# Side-chain changes in a minibinder against YrkC

The surface covered on the cupin type-2 domain of Bacillus subtilis YrkC consisted mainly of β-strands, with aromatic, aliphatic and charged side chains. A 77-residue minibinder met it with two strands and two helices.

Target sequence: LMSLGIGEDIGLEIHPNVDQFLRIEQGRGIVKMGKSKDHLNFQRNVYDDSAIVVPAGTWHNVINTGNTPLKLYSIY

Starting binder: DKYVQRELEVTIEARDGGELKRITIVLYIEMKEGVSFARVRRFVKRSFKEALSEPDSARMAAAMRQTMARLRELANQ

All structures and outcomes here came from computation, and experiments might disagree. Each round mutated the baseline, the best design so far. Mutated residues belong to the binder, and their contact partners to the target.

## Round 1: L27M

Binder Leu27, on strand 2, rested against target Val53 and Pro55. Predicted affinity was essentially unchanged, and leucine stayed. Methionine kept only Val53, suggesting some tolerance here.

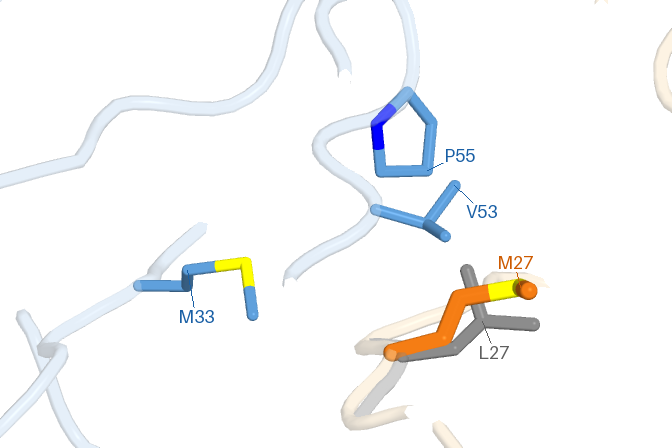
L27M near target Val53 and Pro55, with the old side chain gray, the new one orange and target residues blue. Here and below, any dashes link polar atoms that lie close in one sampled model; some don't hold up in repeat predictions, and the text doesn't count them.

## Round 2: E7P and Y28D

Glu7, on strand 1, touched Phe42 and formed a salt bridge with Arg44. Tyr28, on strand 2, contacted Met33, Gly34 and Phe42 and hydrogen-bonded to Asn41.

Predicted affinity rose, and both mutations entered the baseline. Pro7 and Asp28 each retained only Phe42, so the contacts did not explain the gain.

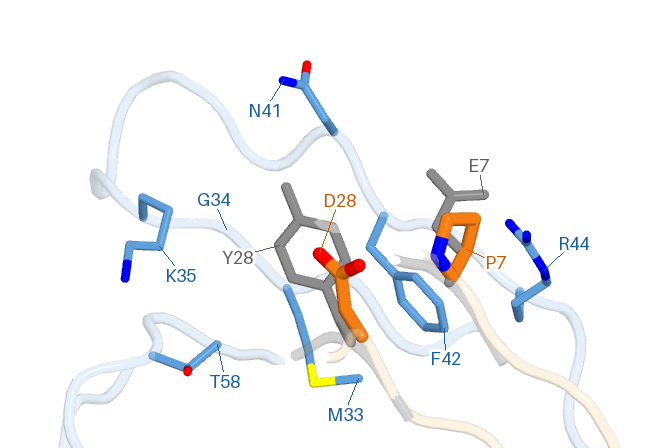
Y28D and E7P with target Met33, Asn41, Phe42 and Arg44.

## Round 3: Q5S, F48L and R72M

Gln5 (strand 1) touched Lys35, Phe48 (helix 1) lay against Val53, and Arg72 (helix 2) paired with Asp19. The variant was far inferior by the score. Ser5 and Met72 had no lasting partners, and Leu48 scarcely reached Val53. Lost packing and the lost salt bridge may both have mattered.

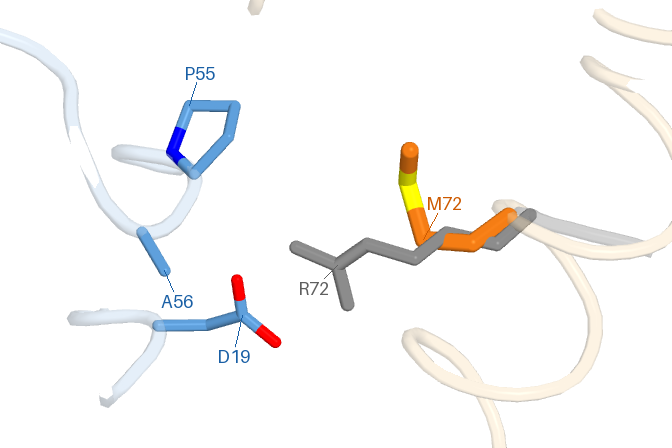
R72M beside target Asp19, Pro55 and Ala56.

## Round 4: F48Y

Phe48, which contacted Val53, was now changed alone. The predicted effect was slightly negative. Tyr48 reached both Phe21 and Val53, but binder Met68 lost Val53. A polar hydroxyl may have suited this hydrophobic patch less well.

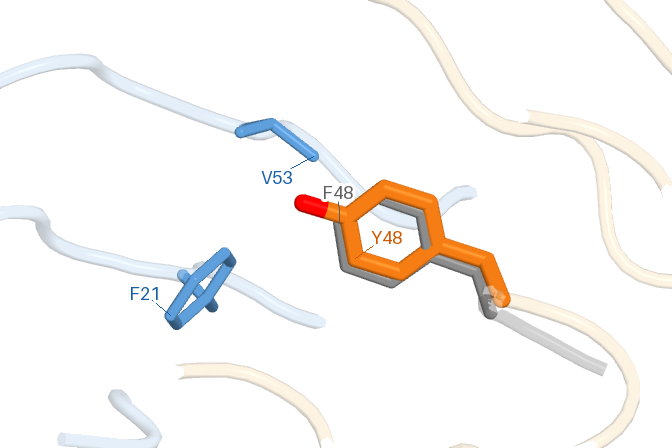
F48Y with target Phe21 and Val53.

## Round 5: I23K, T24A and R65I

On strand 2, Ile23 touched Arg23 and Asp49, while Thr24 hydrogen-bonded to Tyr47 and, backbone to backbone, to Ala51. Arg65, on helix 2, lay against Tyr76 and bonded to its backbone.

Predicted affinity fell sharply. Lys23 put a positive charge near target Arg23, Ala24 lost the Tyr47 hydrogen bond, and Ile65 merely grazed Phe21. Repulsion and missing bonds were both plausible causes.

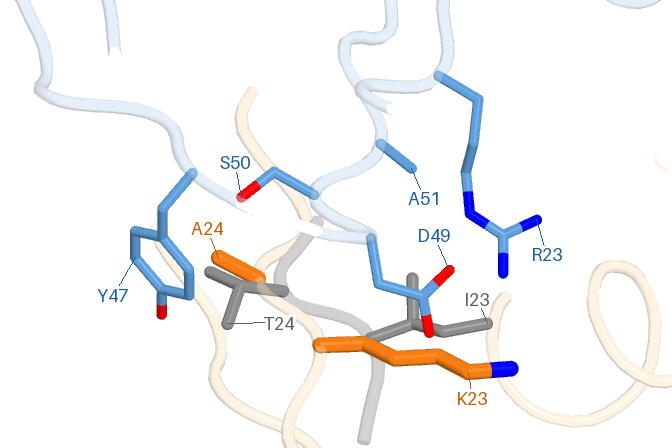
T24A and I23K near target Arg23, Tyr47 and Asp49.

## Round 6: E19R and L27M

Binder Glu19, on strand 2, had no stable partner, and Leu27 touched Val53. The score showed no real difference, so neither mutation was kept. Arg19 remained unengaged, and Met27 added Pro55 without evident benefit.

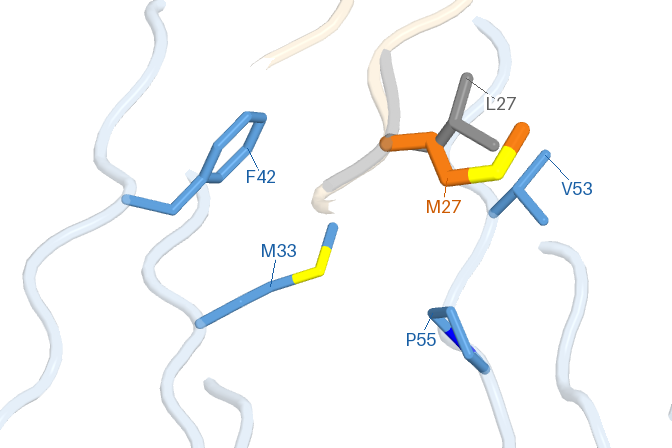
L27M among target Met33, Phe42, Val53 and Pro55.

## Round 7: L8W, T24N and M64P

Leu8 (strand 1) brushed Phe42, Thr24 bonded to Tyr47 and Ala51, and Met64 (helix 2) rested on Phe21. The combination was predicted to impair binding severely. The binder could not be placed reliably, leaving its contacts unknown. Proline, which lacks a backbone NH, may have disrupted helix 2.

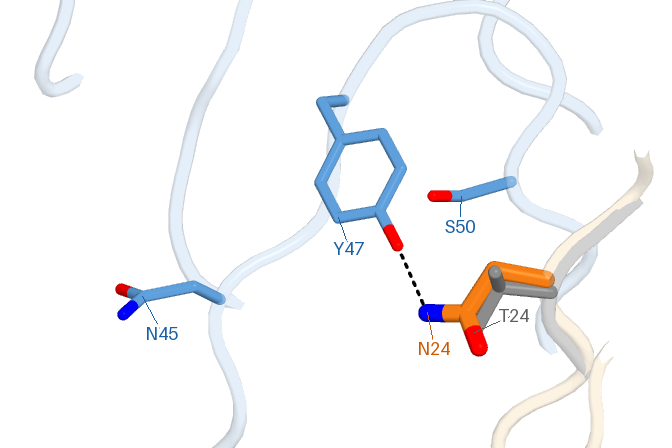
T24N with target Asn45, Tyr47 and Ser50.

## Round 8: P7Y, T24Y and F48L

Pro7 contacted Phe42, Thr24 engaged Tyr47 and Ala51, and Phe48 met Val53. A large drop in predicted affinity followed. Tyr7 kept Phe42, Tyr24 touched Tyr47 and Ser50 without a side-chain hydrogen bond, and Leu48 again hardly reached Val53. Leucine may have been too small, although F48L was never tested alone.

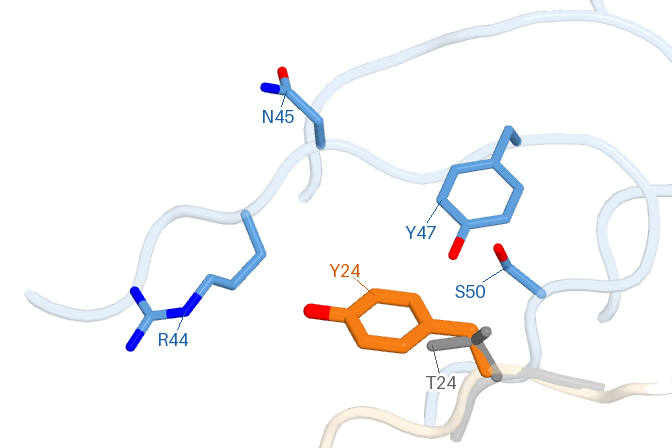
T24Y near target Arg44, Tyr47 and Ser50.

## Round 9: P7M and K21S

Pro7 sat against Phe42, and Lys21, on strand 2, formed a salt bridge with Asp49. The predicted effect was strongly negative. Met7 still touched Phe42, whereas Ser21 had no regular contact. Losing the charge pair or proline's rigidity could have been responsible.

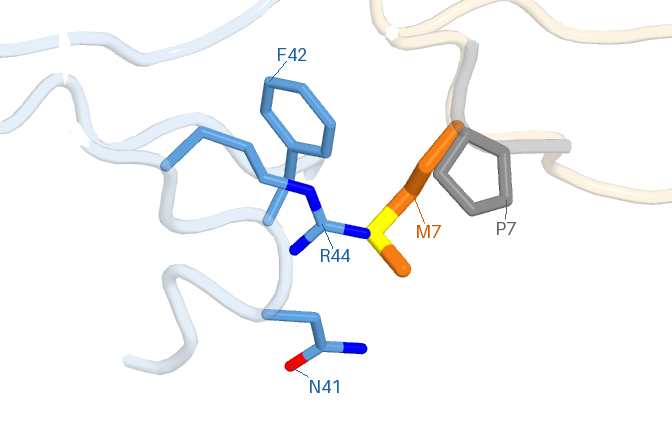
P7M beside target Asn41, Phe42 and Arg44.

## Round 10: D16E and P55K

Asp16, on strand 1, paired with Arg23 but lay near the like-charged Asp49. Binder Pro55, in a loop, had no persistent partner. By the score, the variant was slightly inferior. Glu16 kept both charge interactions and Lys55 stayed unengaged, leaving no clear explanation.

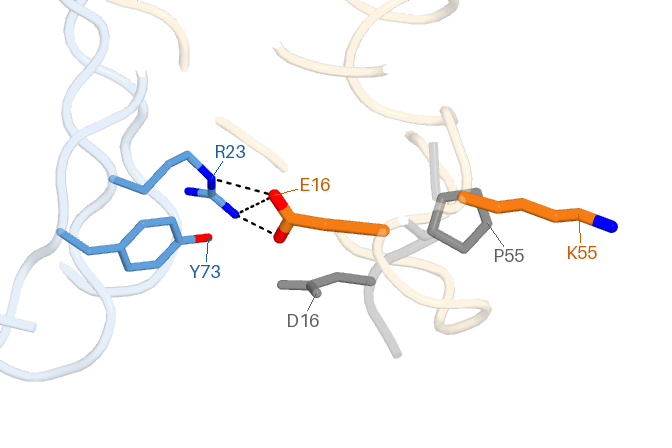
D16E and P55K, with target Arg23 and Tyr73.

## Round 11: L27F, M64F and R65V

Leu27 touched Val53, Met64 touched Phe21, and Arg65 held Tyr76. Predicted affinity fell. Phe27 added Pro55 and Phe64 spread across Asp19, Gln20, Phe21 and Val53, but Val65 lost Tyr76. The extra aromatic packing may have crowded the interface or failed to offset that loss.

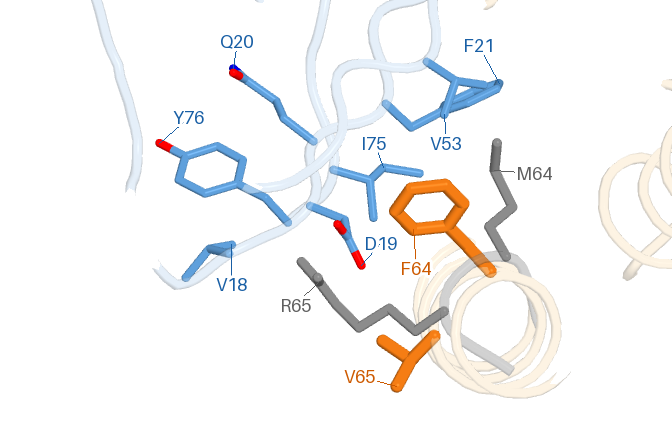
M64F and R65V near target Asp19, Phe21, Val53 and Tyr76.

## Round 12: R65W and R72A

Arg65 bonded to the Tyr76 backbone, and Arg72 paired with Asp19. Replacing both was predicted to impair binding. Trp65 preserved the hydrogen bond and added Val18 and Asp19, while Ala72 lost contact. The missing salt bridge was therefore the likelier cause.

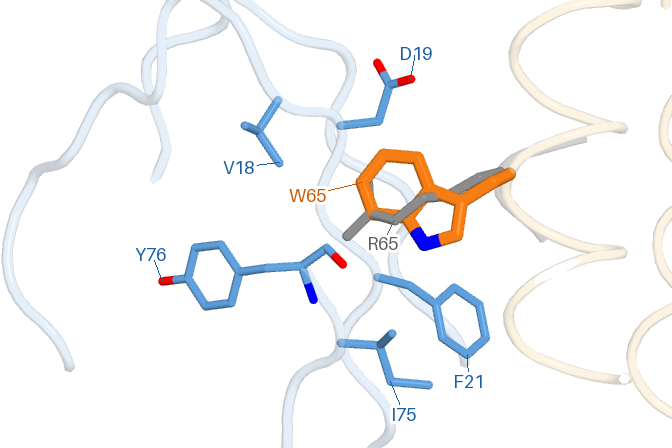
R65W with target Val18, Asp19 and Tyr76.

## Round 13: Y3F

Tyr3, on strand 1, made no sustained target contact. The predicted effect was neutral, and tyrosine stayed. Phe3 was equally uninvolved, suggesting that the hydroxyl mattered little.

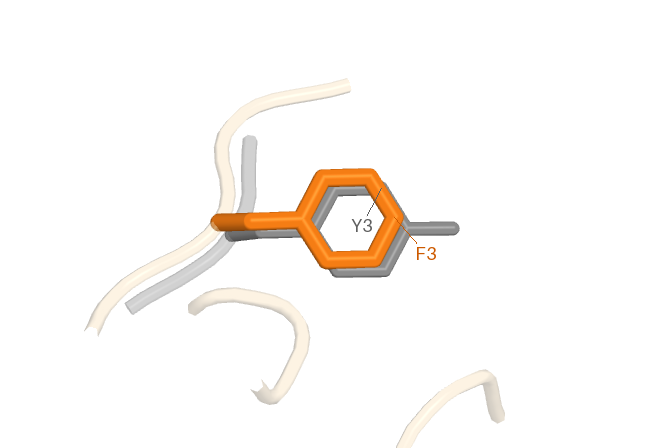
Y3F, with no target residue near enough to draw.

## Round 14: M64I

Met64 leaned on Phe21. This mutation was predicted to improve binding and joined the baseline. Ile64 touched Ile75 as well as Phe21, so its compact, branched side chain probably fitted this hydrophobic patch better than flexible methionine.

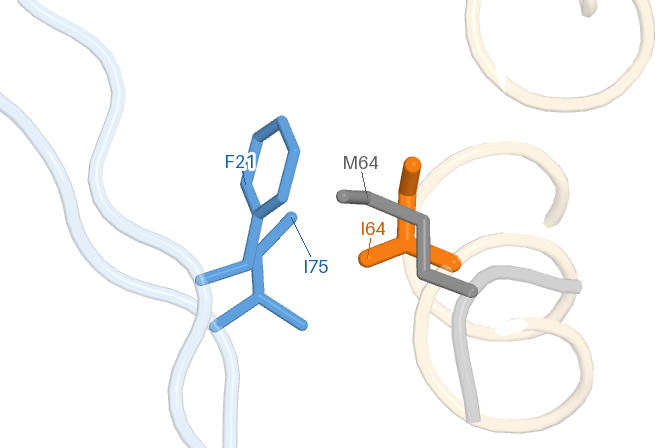
M64I with target Phe21 and Ile75.

## Round 15: K21N and I25F

Lys21 now lay against Asp49 and near Arg23, while Ile25, also on strand 2, skimmed Ala51 and Val53. The pair proved inferior by the score. Asn21 hardly reached Asp49, Phe25 contacted Phe21 and Ala51, and binder Asp16 lost its salt bridge to Arg23. Weaker charge pairing or added bulk may have been responsible.

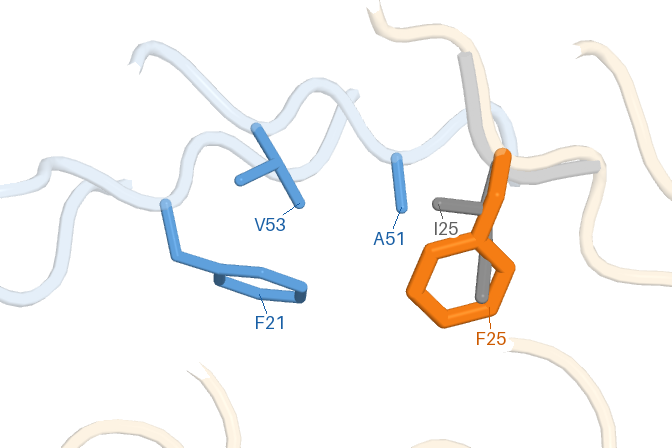
I25F near target Phe21, Ala51 and Val53.

## Round 16: V26I

Val26, on strand 2, touched Phe42 and Ile52 and made backbone hydrogen bonds with Ala51 and Val53. Predicted affinity held level, and valine stayed. Ile26 exchanged Ile52 for Arg44 but kept both bonds, which probably mattered more than the extra carbon.

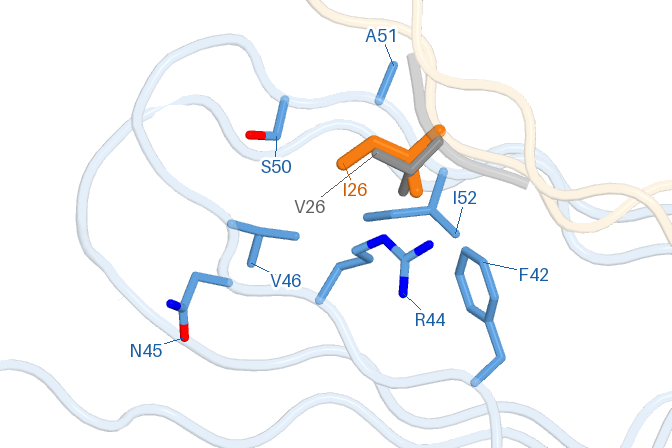
V26I among target Phe42, Arg44, Ala51 and Ile52.

## Round 17: D16Q, T24P and D28S

Asp16 paired with Arg23 but sat near the acidic Glu25 and Asp49. Thr24 made backbone bonds with Asp49 and Ala51, and Asp28 touched Phe42.

The predicted effect was slightly positive, and all three were carried forward. Gln16 hydrogen-bonded to Arg23, and Ser28 kept Phe42. Pro24 gave up the Asp49 bond, retained the Ala51 bond and nestled against Tyr47 and Ser50. Reduced repulsion or added packing may have helped, but neither was isolated.

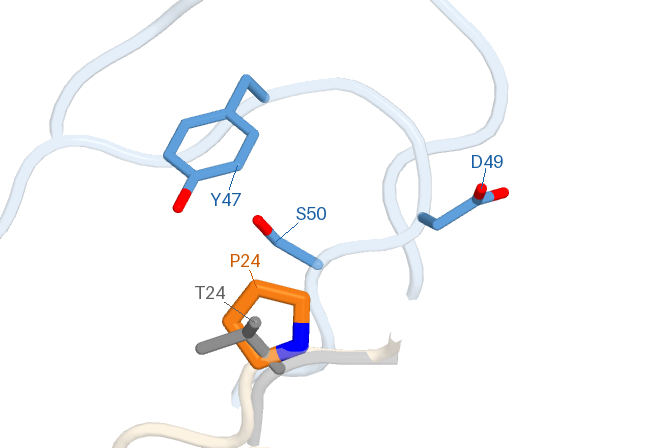
T24P beside target Tyr47, Asp49 and Ser50.

## Round 18: I29M

Ile29, on strand 2, made only glancing contact with target Pro55. Predicted affinity hardly moved, and the baseline stood. Met29 reached Pro55 more fully, but binder Glu30 lost its salt bridge with Lys35, perhaps cancelling any benefit.

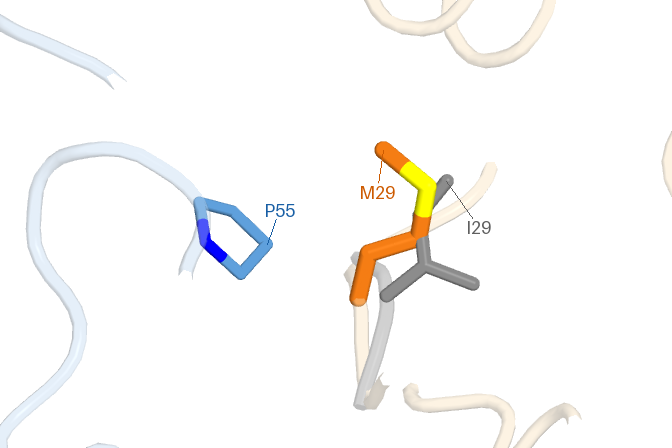
I29M with target Pro55.

## The resulting design

The best design, from round 17, carried E7P, D16Q, T24P, Y28S and M64I. It was far superior to the start by the score, with a confidently modelled interface.

Final binder: DKYVQRPLEVTIEARQGGELKRIPIVLSIEMKEGVSFARVRRFVKRSFKEALSEPDSARMAAAIRQTMARLRELANQ

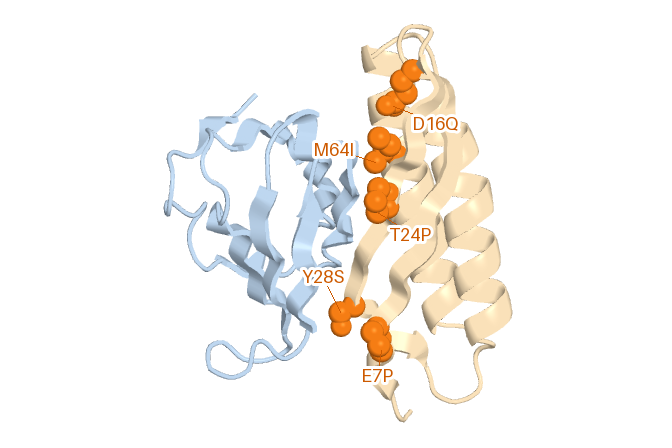
The final complex, with the target pale blue, the binder pale orange and side chains that differ from the start as orange spheres.

## What this target wants from a binder

The predictions favored a strand paired with target Ala51 and Val53 through the backbone of binder positions 24 and 26, with proline accepted at 24 and valine or isoleucine at 26. Alongside it, they favored hydrophobic cover for target Phe21, Val53 and Ile75, supplied by binder Phe48, Ile64 and Met68. Binder Pro7 and a small residue at 28 sufficed beside target Phe42.

Around this core, the preferred design matched binder Lys21 with target Asp49, Arg72 with Asp19, Gln16 with Arg23, and the hydrogen-bond donor Arg65 with the Tyr76 backbone.

The predictions mildly disfavored tyrosine at binder position 48. Less certainly, because these mutations came in combinations, they argued against leucine at 48, lysine at 23, proline at 64, aliphatic residues at 65, and removing the positive charge at 21 or 72.